# Fitting a nanobody to a LAGLIDADG endonuclease

The target is a LAGLIDADG homing endonuclease domain-containing protein, possibly represented here by a single domain.

Target sequence: MRVSVSRIKIVIFCNEKLGLKTGNKVKQQVDIPNWIKGNLEFEKACMRGLMDTDGCVFHECHNIKGKKYCYPRLSFVTASIPLRNSVVGILQKLHLNPKIRGTNQRYVQIEEKEKIKEYFKLIGSSNPKHLNKLNF

The binder is a 119-residue nanobody.

Starting sequence: QVQLVESGGGLVQAGGTLKLSCAASGSISSFYWVAWYRQAPGKQRELVASIYDNGNTDYADSVKGRFTISKDNAENTLYLRMNSLKPEDTAVYYCKALELSYDTYYNYWGQGTQVTVSS

Backbone model:
Amino acid sequence: MRVSVSRIKIVIFCNEKLGLKTGNKVKQQVDIPNWIKGNLEFEKACMRGLMDTDGCVFHECHNIKGKKYCYPRLSFVTASIPLRNSVVGILQKLHLNPKIRGTNQRYVQIEEKEKIKEYFKLIGSSNPKHLNKLNF
Amino acid sequence: QVQLVESGGGLVQAGGTLKLSCAASGSISSFYWVAWYRQAPGKQRELVASIYDNGNTDYADSVKGRFTISKDNAENTLYLRMNSLKPEDTAVYYCKALELSYDTYYNYWGQGTQVTVSS
Repeated sequence: MRVSVSRIKIVIFCNEKLGLKTGNKVKQQVDIPNWIKGNLEFEKACMRGLMDTDGCVFHECHNIKGKKYCYPRLSFVTASIPLRNSVVGILQKLHLNPKIRGTNQRYVQIEEKEKIKEYFKLIGSSNPKHLNKLNF
Repeated sequence: QVQLVESGGGLVQAGGTLKLSCAASGSISSFYWVAWYRQAPGKQRELVASIYDNGNTDYADSVKGRFTISKDNAENTLYLRMNSLKPEDTAVYYCKALELSYDTYYNYWGQGTQVTVSS
């Protein structure tokens, strides 16, 4: 049976209930509900909600022999290992080549410019800060 | 290190049935999800069907009601039963598995099996 759920409601739910800004819930090891898992359209909406709140798009720059090299990064952070794993699962299913980063392994990053563009094509964003950085 | 080997592809007439198998060299019970993808000539590889460790399945709209994904943990094998095949189902079919650990993840791909559906 197909559950008819608005994408906007899934985006809002994942933004409000699963985002890192929910105080003590960060320590509760939250995860996306089972009814989202394995439904690609629900997973995309959930990923969008999570990134809109707890994601960052930035450039990581290095100086090598006096020449500056800057690379775009799309990054999501969570203290919840189950949630991190769910995000990895969604991004891997979409061929976005996520990397687990950080000394505490709480970051999931897309580190290839073309994969970041594909992320925004597939998932989208309602965060103006992320949209302003799409012009690599 | 897990190896995935697909089999069961071939030439079939439109309306026909095929069952693809993906045999794993190790246990599949620990995979977070397993999936079938396909790639037609000149097109990007697309997700066809997936099954998660919790049993949830999903299908691309183009195959819903015609294809069934399943797995057999005792035989370490993933299946795709394809009914009512159409010429647009012609592609190389790949299985993929995602295994998660604390500090990393592993993905495994098979080499693919050709499915050709003649009109």

The site centres on the target's helical stretch from Ile81 to Lys93, flanked by Asn34 to Glu43 and His95 to Arg106. Numbering is sequential along each chain and follows no antibody scheme. All structures and binding effects here come from computation, not measurement.

Each candidate mutates the current lead, initially the starting nanobody, and is compared with it.

## 1. W33S

The binder's CDR1 Trp33 rests against target Gln92 and Lys93 and hydrogen-bonds to the Gly89 backbone. What does W33S do to target engagement?

Prediction: Engagement is probably much weaker. No reliable bound arrangement emerges. Serine likely offers too little surface and reach to replace the indole ring.

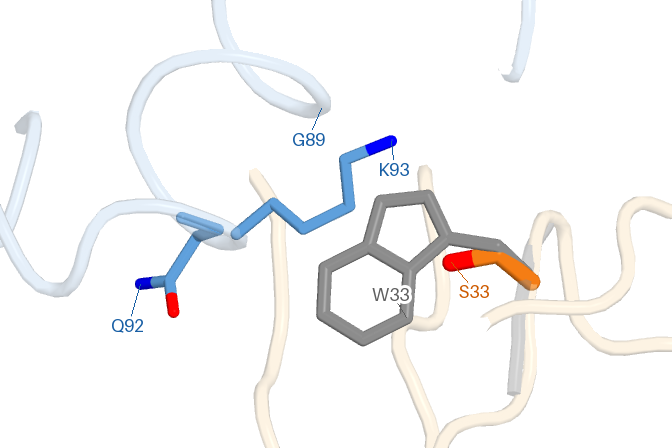
W33S is overlaid on the lead's pose near target Gly89, Gln92 and Lys93, with the old side chain gray, the new one orange and target residues blue. Only one of the repeated predictions is pictured each time, with dashes for its possible hydrogen bonds; the description keeps to bonds found in a majority of the models.

## 2. D58E

The binder's CDR2 Asp58 touches target Gly38 and Asn39 and hydrogen-bonds to the Leu40 backbone. True or false: does D58E weaken binding?

Prediction: True, and by a lot. Glu58 keeps the hydrogen bond but lies against Gly38 and Leu40, leaving Asn39. The extra carbon may seat the acid poorly on this loop.

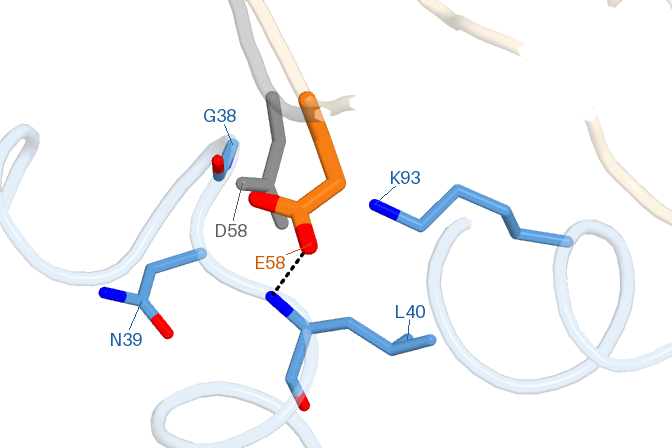
D58E is shown with target Gly38, Asn39, Leu40 and Lys93.

## 3. L98N

The binder's CDR3 Leu98 leans on target Gln92. Is L98N an upgrade for binding?

Prediction: No, it is a steep downgrade. The model cannot place the nanobody with confidence. Asparagine is near leucine in size, so losing nonpolar surface is the likely problem.

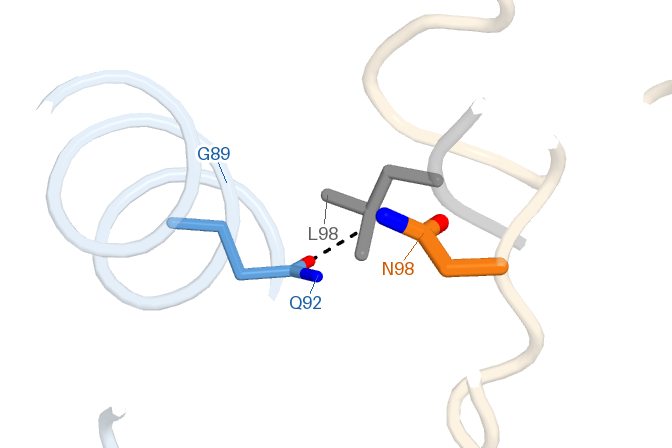
L98N is shown with target Gly89 and Gln92.

## 4. T104P

The binder's CDR3 Thr104 only grazes target Ile100. Can you order T104P without worrying about losing binding?

Prediction: No, binding likely drops. Pro104 also just brushes Ile100, but binder Tyr102 loses its backbone hydrogen bond to target Arg84, and binder Tyr105 leaves target Pro98. Proline's rigid backbone probably distorts the loop on either side.

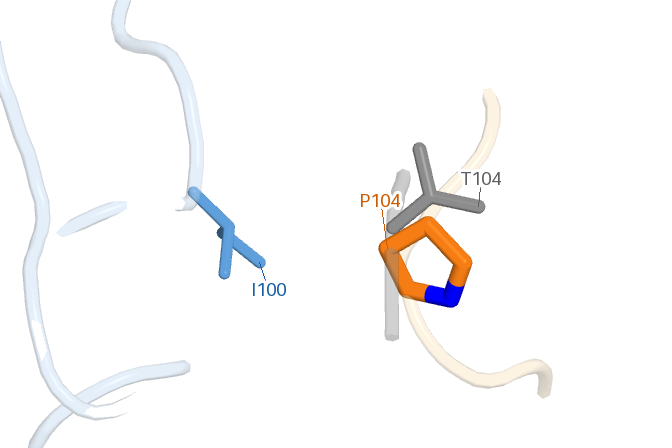
T104P is shown with target Ile100.

## 5. S50T + L98N

The binder's CDR2 Ser50 has marginal contact with target Lys93, while its Leu98 meets target Gln92. Does S50T + L98N hurt binding?

Prediction: Yes, it hurts badly. Docking is again uncertain. L98N alone does the same, so we learn only that S50T does not rescue it.

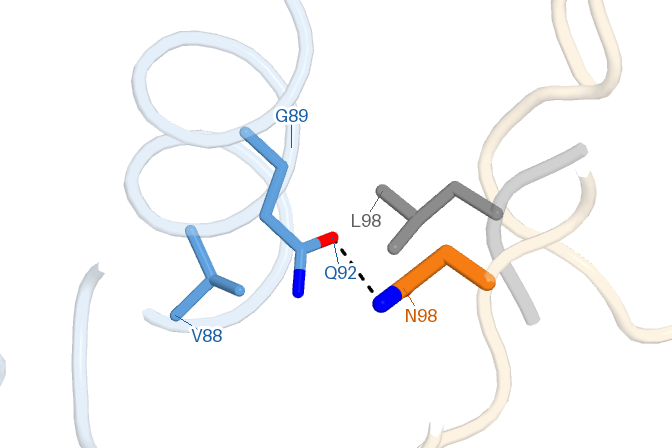
L98N is shown with target Val88, Gly89 and Gln92.

## 6. Y52S + Y102H

The binder's CDR2 Tyr52 covers target Lys37, Gly38 and Lys93 and hydrogen-bonds to Glu43 and Lys93. Its CDR3 Tyr102 touches target Ile81 and bonds through its backbone to Arg84. Is the nanobody a worse binder after Y52S + Y102H?

Prediction: Yes, it binds far worse. No convincing complex appears. Serine probably cannot span the residues Tyr52 connects, though the histidine may share the blame.

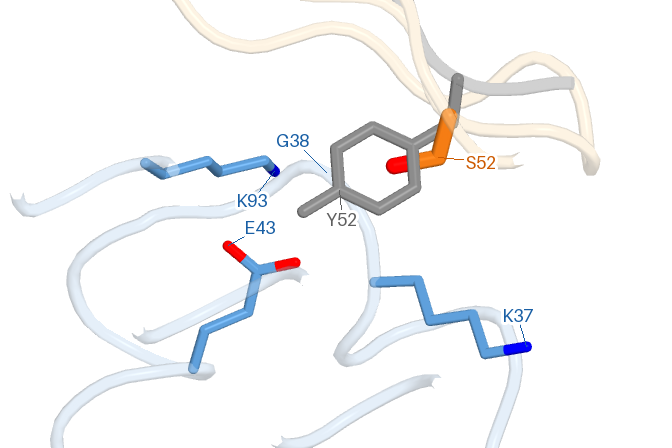
Y52S is shown with target Lys37, Gly38, Glu43 and Lys93.

## 7. Y32H + S101A

The binder's CDR1 Tyr32 lies over target Gly89 and hydrogen-bonds to Ser86. Its CDR3 Ser101 makes a backbone hydrogen bond to target Arg84. How does Y32H + S101A affect engagement?

Prediction: Engagement probably falls sharply. The binding orientation is unresolved. Alanine keeps the backbone groups, making the shorter histidine the likelier cause, but the pair cannot be separated.

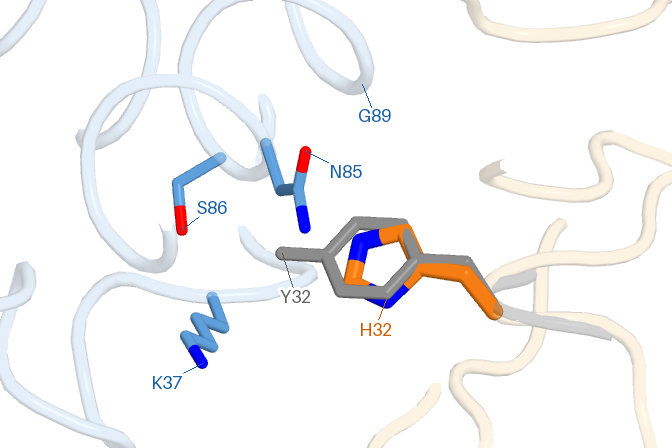
Y32H is overlaid on the lead's pose near target Lys37, Asn85, Ser86 and Gly89.

## 8. L98T

Binder Leu98 sits against target Gln92. True or false: does L98T make a weaker binder?

Prediction: True, it becomes much weaker. The model finds no dependable fit. Threonine, like asparagine, is more polar than leucine, which suggests that this position needs a sizeable nonpolar side chain.

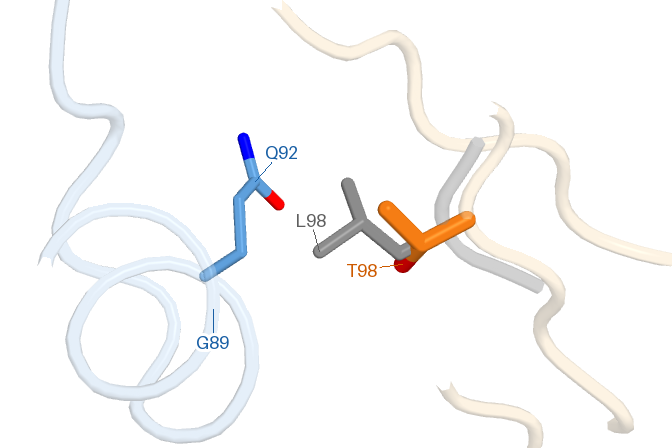
L98T is overlaid on the lead's pose near target Gly89 and Gln92.

## 9. Y32N

Binder Tyr32 contacts target Ser86 and Gly89. Is Y32N an upgrade over the current lead?

Prediction: No, it is a major downgrade. The nanobody's placement becomes doubtful. Glycine leaves the helix surface open for a flat ring, and asparagine probably can neither cover it nor reach Ser86.

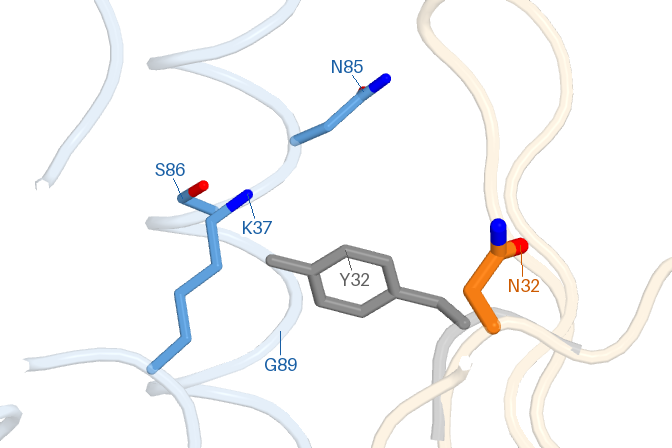
Y32N is overlaid on the lead's pose near target Lys37, Asn85, Ser86 and Gly89.

## 10. N56D + D58F

The binder's CDR2 Asn56 hydrogen-bonds to the backbone of target Asn34 and Lys37, while its Asp58 meets target Gly38, Asn39 and Leu40. Can you order N56D + D58F without risking binding?

Prediction: No, binding likely drops a long way. No trustworthy pose results. Aspartate lacks asparagine's hydrogen-bond donor, and phenylalanine's ring cannot bond to the Leu40 backbone. Either loss could contribute.

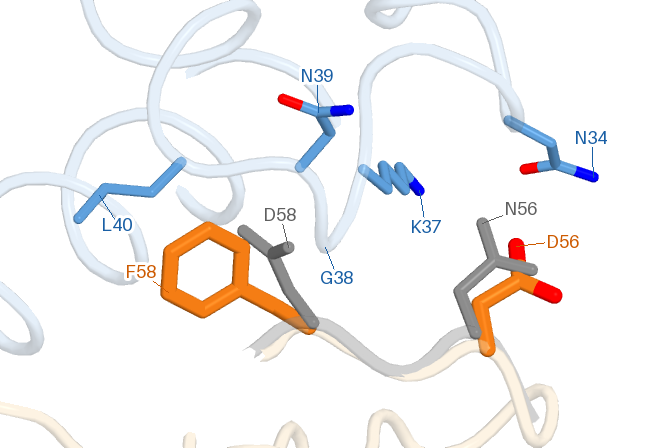
N56D + D58F is overlaid on the lead's pose near target Asn34, Lys37, Gly38, Asn39 and Leu40.

## 11. D58W + L100I

Binder Asp58 lies along target Gly38 to Leu40, and the binder's CDR3 Leu100 touches target Asn85. Does D58W + L100I hurt binding?

Prediction: No, it helps, and this candidate becomes the current lead. Trp58 gives up the hydrogen bond but covers Gly38, Asn39 and Leu40. Ile100 keeps Asn85 and adds target Val88. Better nonpolar packing may explain the gain, though neither mutation can claim it alone.

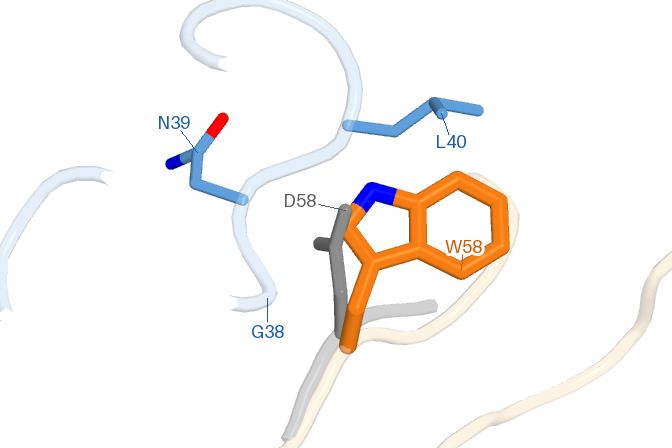
D58W is shown with target Gly38, Asn39 and Leu40.

## 12. Y105K

The binder's CDR3 Tyr105 nestles among target Val88, Gln92, Pro98 and Ile100, hydrogen-bonding to Gln92 and the Pro98 backbone. Is the nanobody a worse binder after Y105K?

Prediction: Yes, it binds much worse. The model settles on no clear complex. A flexible, charged lysine probably suits this largely hydrophobic patch poorly.

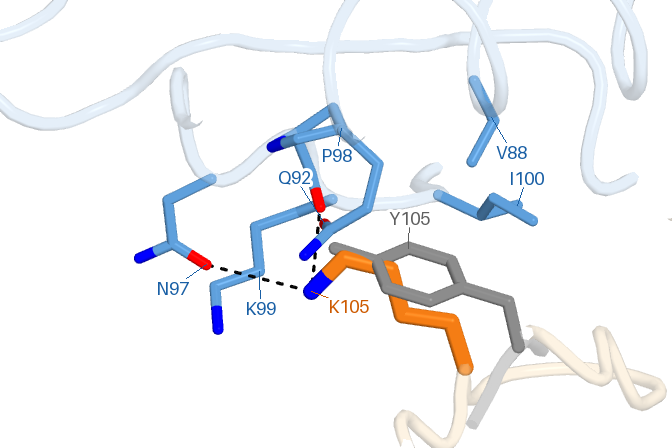
Y105K is shown with target Val88, Gln92, Asn97, Pro98, Lys99 and Ile100.

## 13. W58D + T104D

Binder Trp58 covers target Gly38 to Leu40, and binder Thr104 skims target Ile100. What does W58D + T104D mean for engagement?

Prediction: Engagement is probably stronger, making this the current lead. Asp58 regains the Leu40 backbone bond and touches Gly38 and Asn39, while Asp104 still hardly meets Ile100. The restored bond might help, as might added negative charge near a target rich in lysine and arginine. Neither effect is isolated.

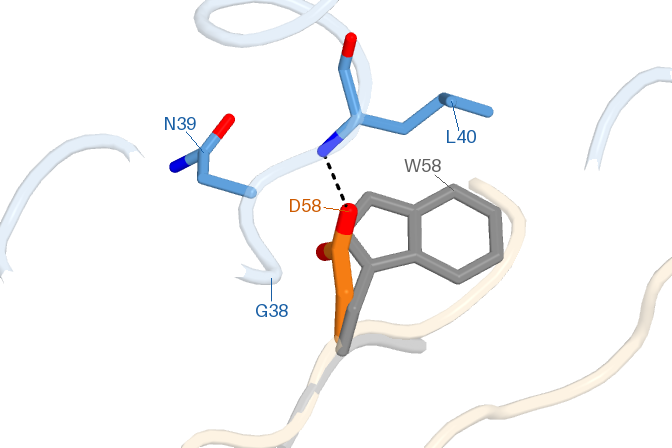
W58D is shown with target Gly38, Asn39 and Leu40.

## 14. Y52I + D58E

Binder Tyr52 links target Lys37, Gly38, Glu43 and Lys93, and binder Asp58 holds the target loop at Gly38 to Leu40. True or false: does Y52I + D58E weaken binding?

Prediction: True, it becomes far weaker. Ile52 touches only Lys37. Glu58 forms a salt bridge with Lys93 but leaves Asn39 and approaches the like-charged Glu43. Binder Trp33 loses target Gly89 and Gln92, and binder Tyr37 loses its bond to the Lys93 backbone. New contacts with target Asn34 and Gln105 apparently cannot offset this disruption.

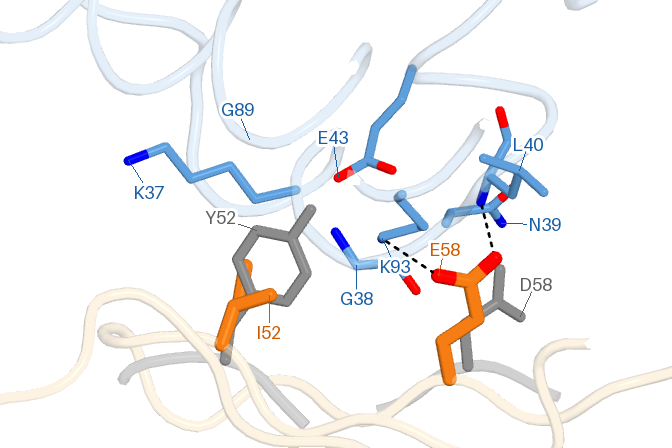
Y52I + D58E is shown with target Lys37, Gly38, Asn39, Leu40, Glu43, Gly89 and Lys93.

## 15. N107T

The binder's CDR3 Asn107 hydrogen-bonds to target Gln92. Is N107T an upgrade for binding?

Prediction: Yes, it is an upgrade and becomes the current lead. Thr107 rests against Gln92 without the hydrogen bond. Binder Lys96 and Tyr105 already bond to that residue, so a compact packing partner may be more useful.

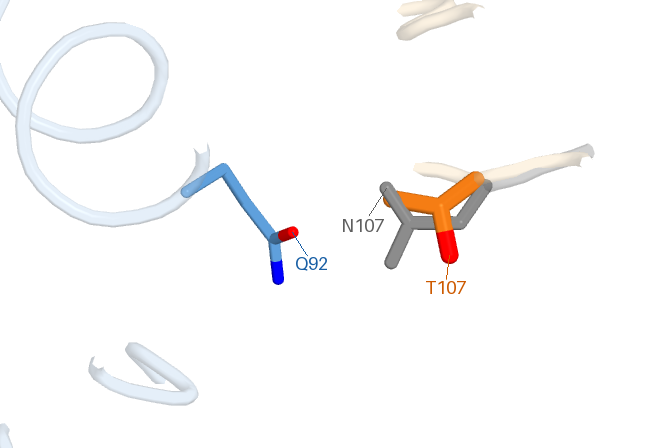
N107T is shown with target Gln92.

## 16. E99R + S101T

The binder's CDR3 Glu99 has no consistent target contact, and its Ser101 bonds through the backbone to target Arg84. Can you order E99R + S101T without worrying about binding?

Prediction: Yes, binding should hold steady, and the current lead stays. Arg99 finds no lasting partner, and Thr101 keeps the backbone bond. Neither side chain appears to do much at the interface.

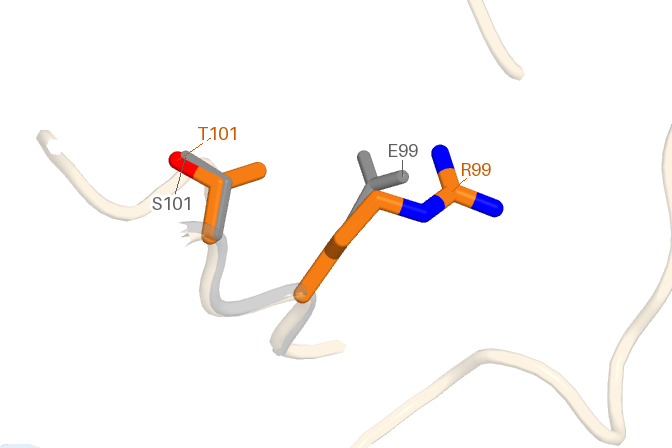
E99R + S101T is shown, with no target residue near enough to draw.

## 17. D53N + E99R

Neither the binder's CDR2 Asp53 nor its Glu99 maintains contact with the target. Does D53N + E99R hurt binding?

Prediction: No, binding is essentially unchanged, so the current lead stays. Asn53 and Arg99 also lack stable contacts, although binder Tyr32 slips off target Asn85. The charge changes probably lie too far from the target to matter.

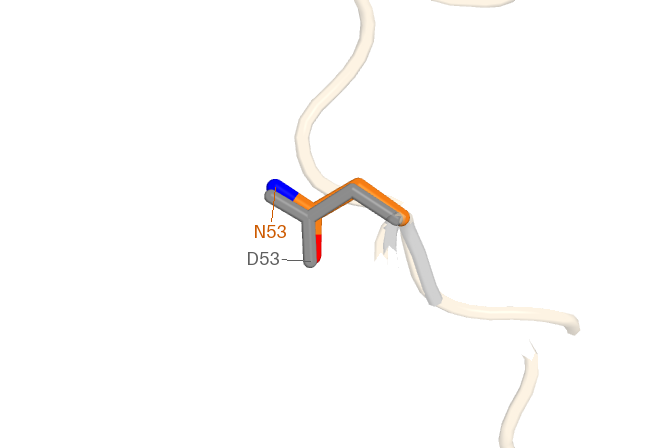
D53N is shown, with no target residue near enough to draw.

## What this target wants

The best design is candidate 15, which carries L100I + T104D + N107T, with Asp58 restored. It is predicted to bind far better than the start, with a confidently modelled interface.

Final sequence: QVQLVESGGGLVQAGGTLKLSCAASGSISSFYWVAWYRQAPGKQRELVASIYDNGNTDYADSVKGRFTISKDNAENTLYLRMNSLKPEDTAVYYCKALEISYDDYYTYWGQGTQVTVSS

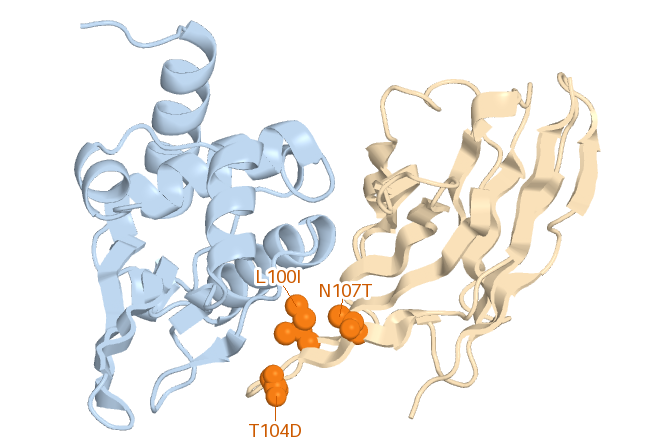
The final complex shows the target in pale blue, the binder in pale orange and side chains differing from the start as orange spheres.

The predictions favor aromatic side chains around the target's central helix: binder Tyr32 by target Asn85 and Ser86, Trp33 across Gly89, Gln92 and Lys93, and Tyr105 in the patch formed by Val88, Pro98 and Ile100. They also favor nonpolar Leu98 and compact Thr107 against target Gln92. Binder Ile100 and Asp104 belong to improving pairs, without individual proof.

In CDR2, the models support keeping Tyr52 between target Glu43 and Lys93, and Asn56 against the target backbone, though both are changed only in pairs. Position 58 accommodates aspartate or tryptophan, both of which touch target Asn39. Binder Tyr37, Lys96 and Trp109 also contact the target but remain untested.

The predictions argue against shrinking the aromatic anchors, polar residues at 98, glutamate at 58 and proline at 104, which appears to disturb CDR3's hold on the target. Binder positions 53, 99 and 101 tolerate the paired changes in candidates 16 and 17, with no expected gain.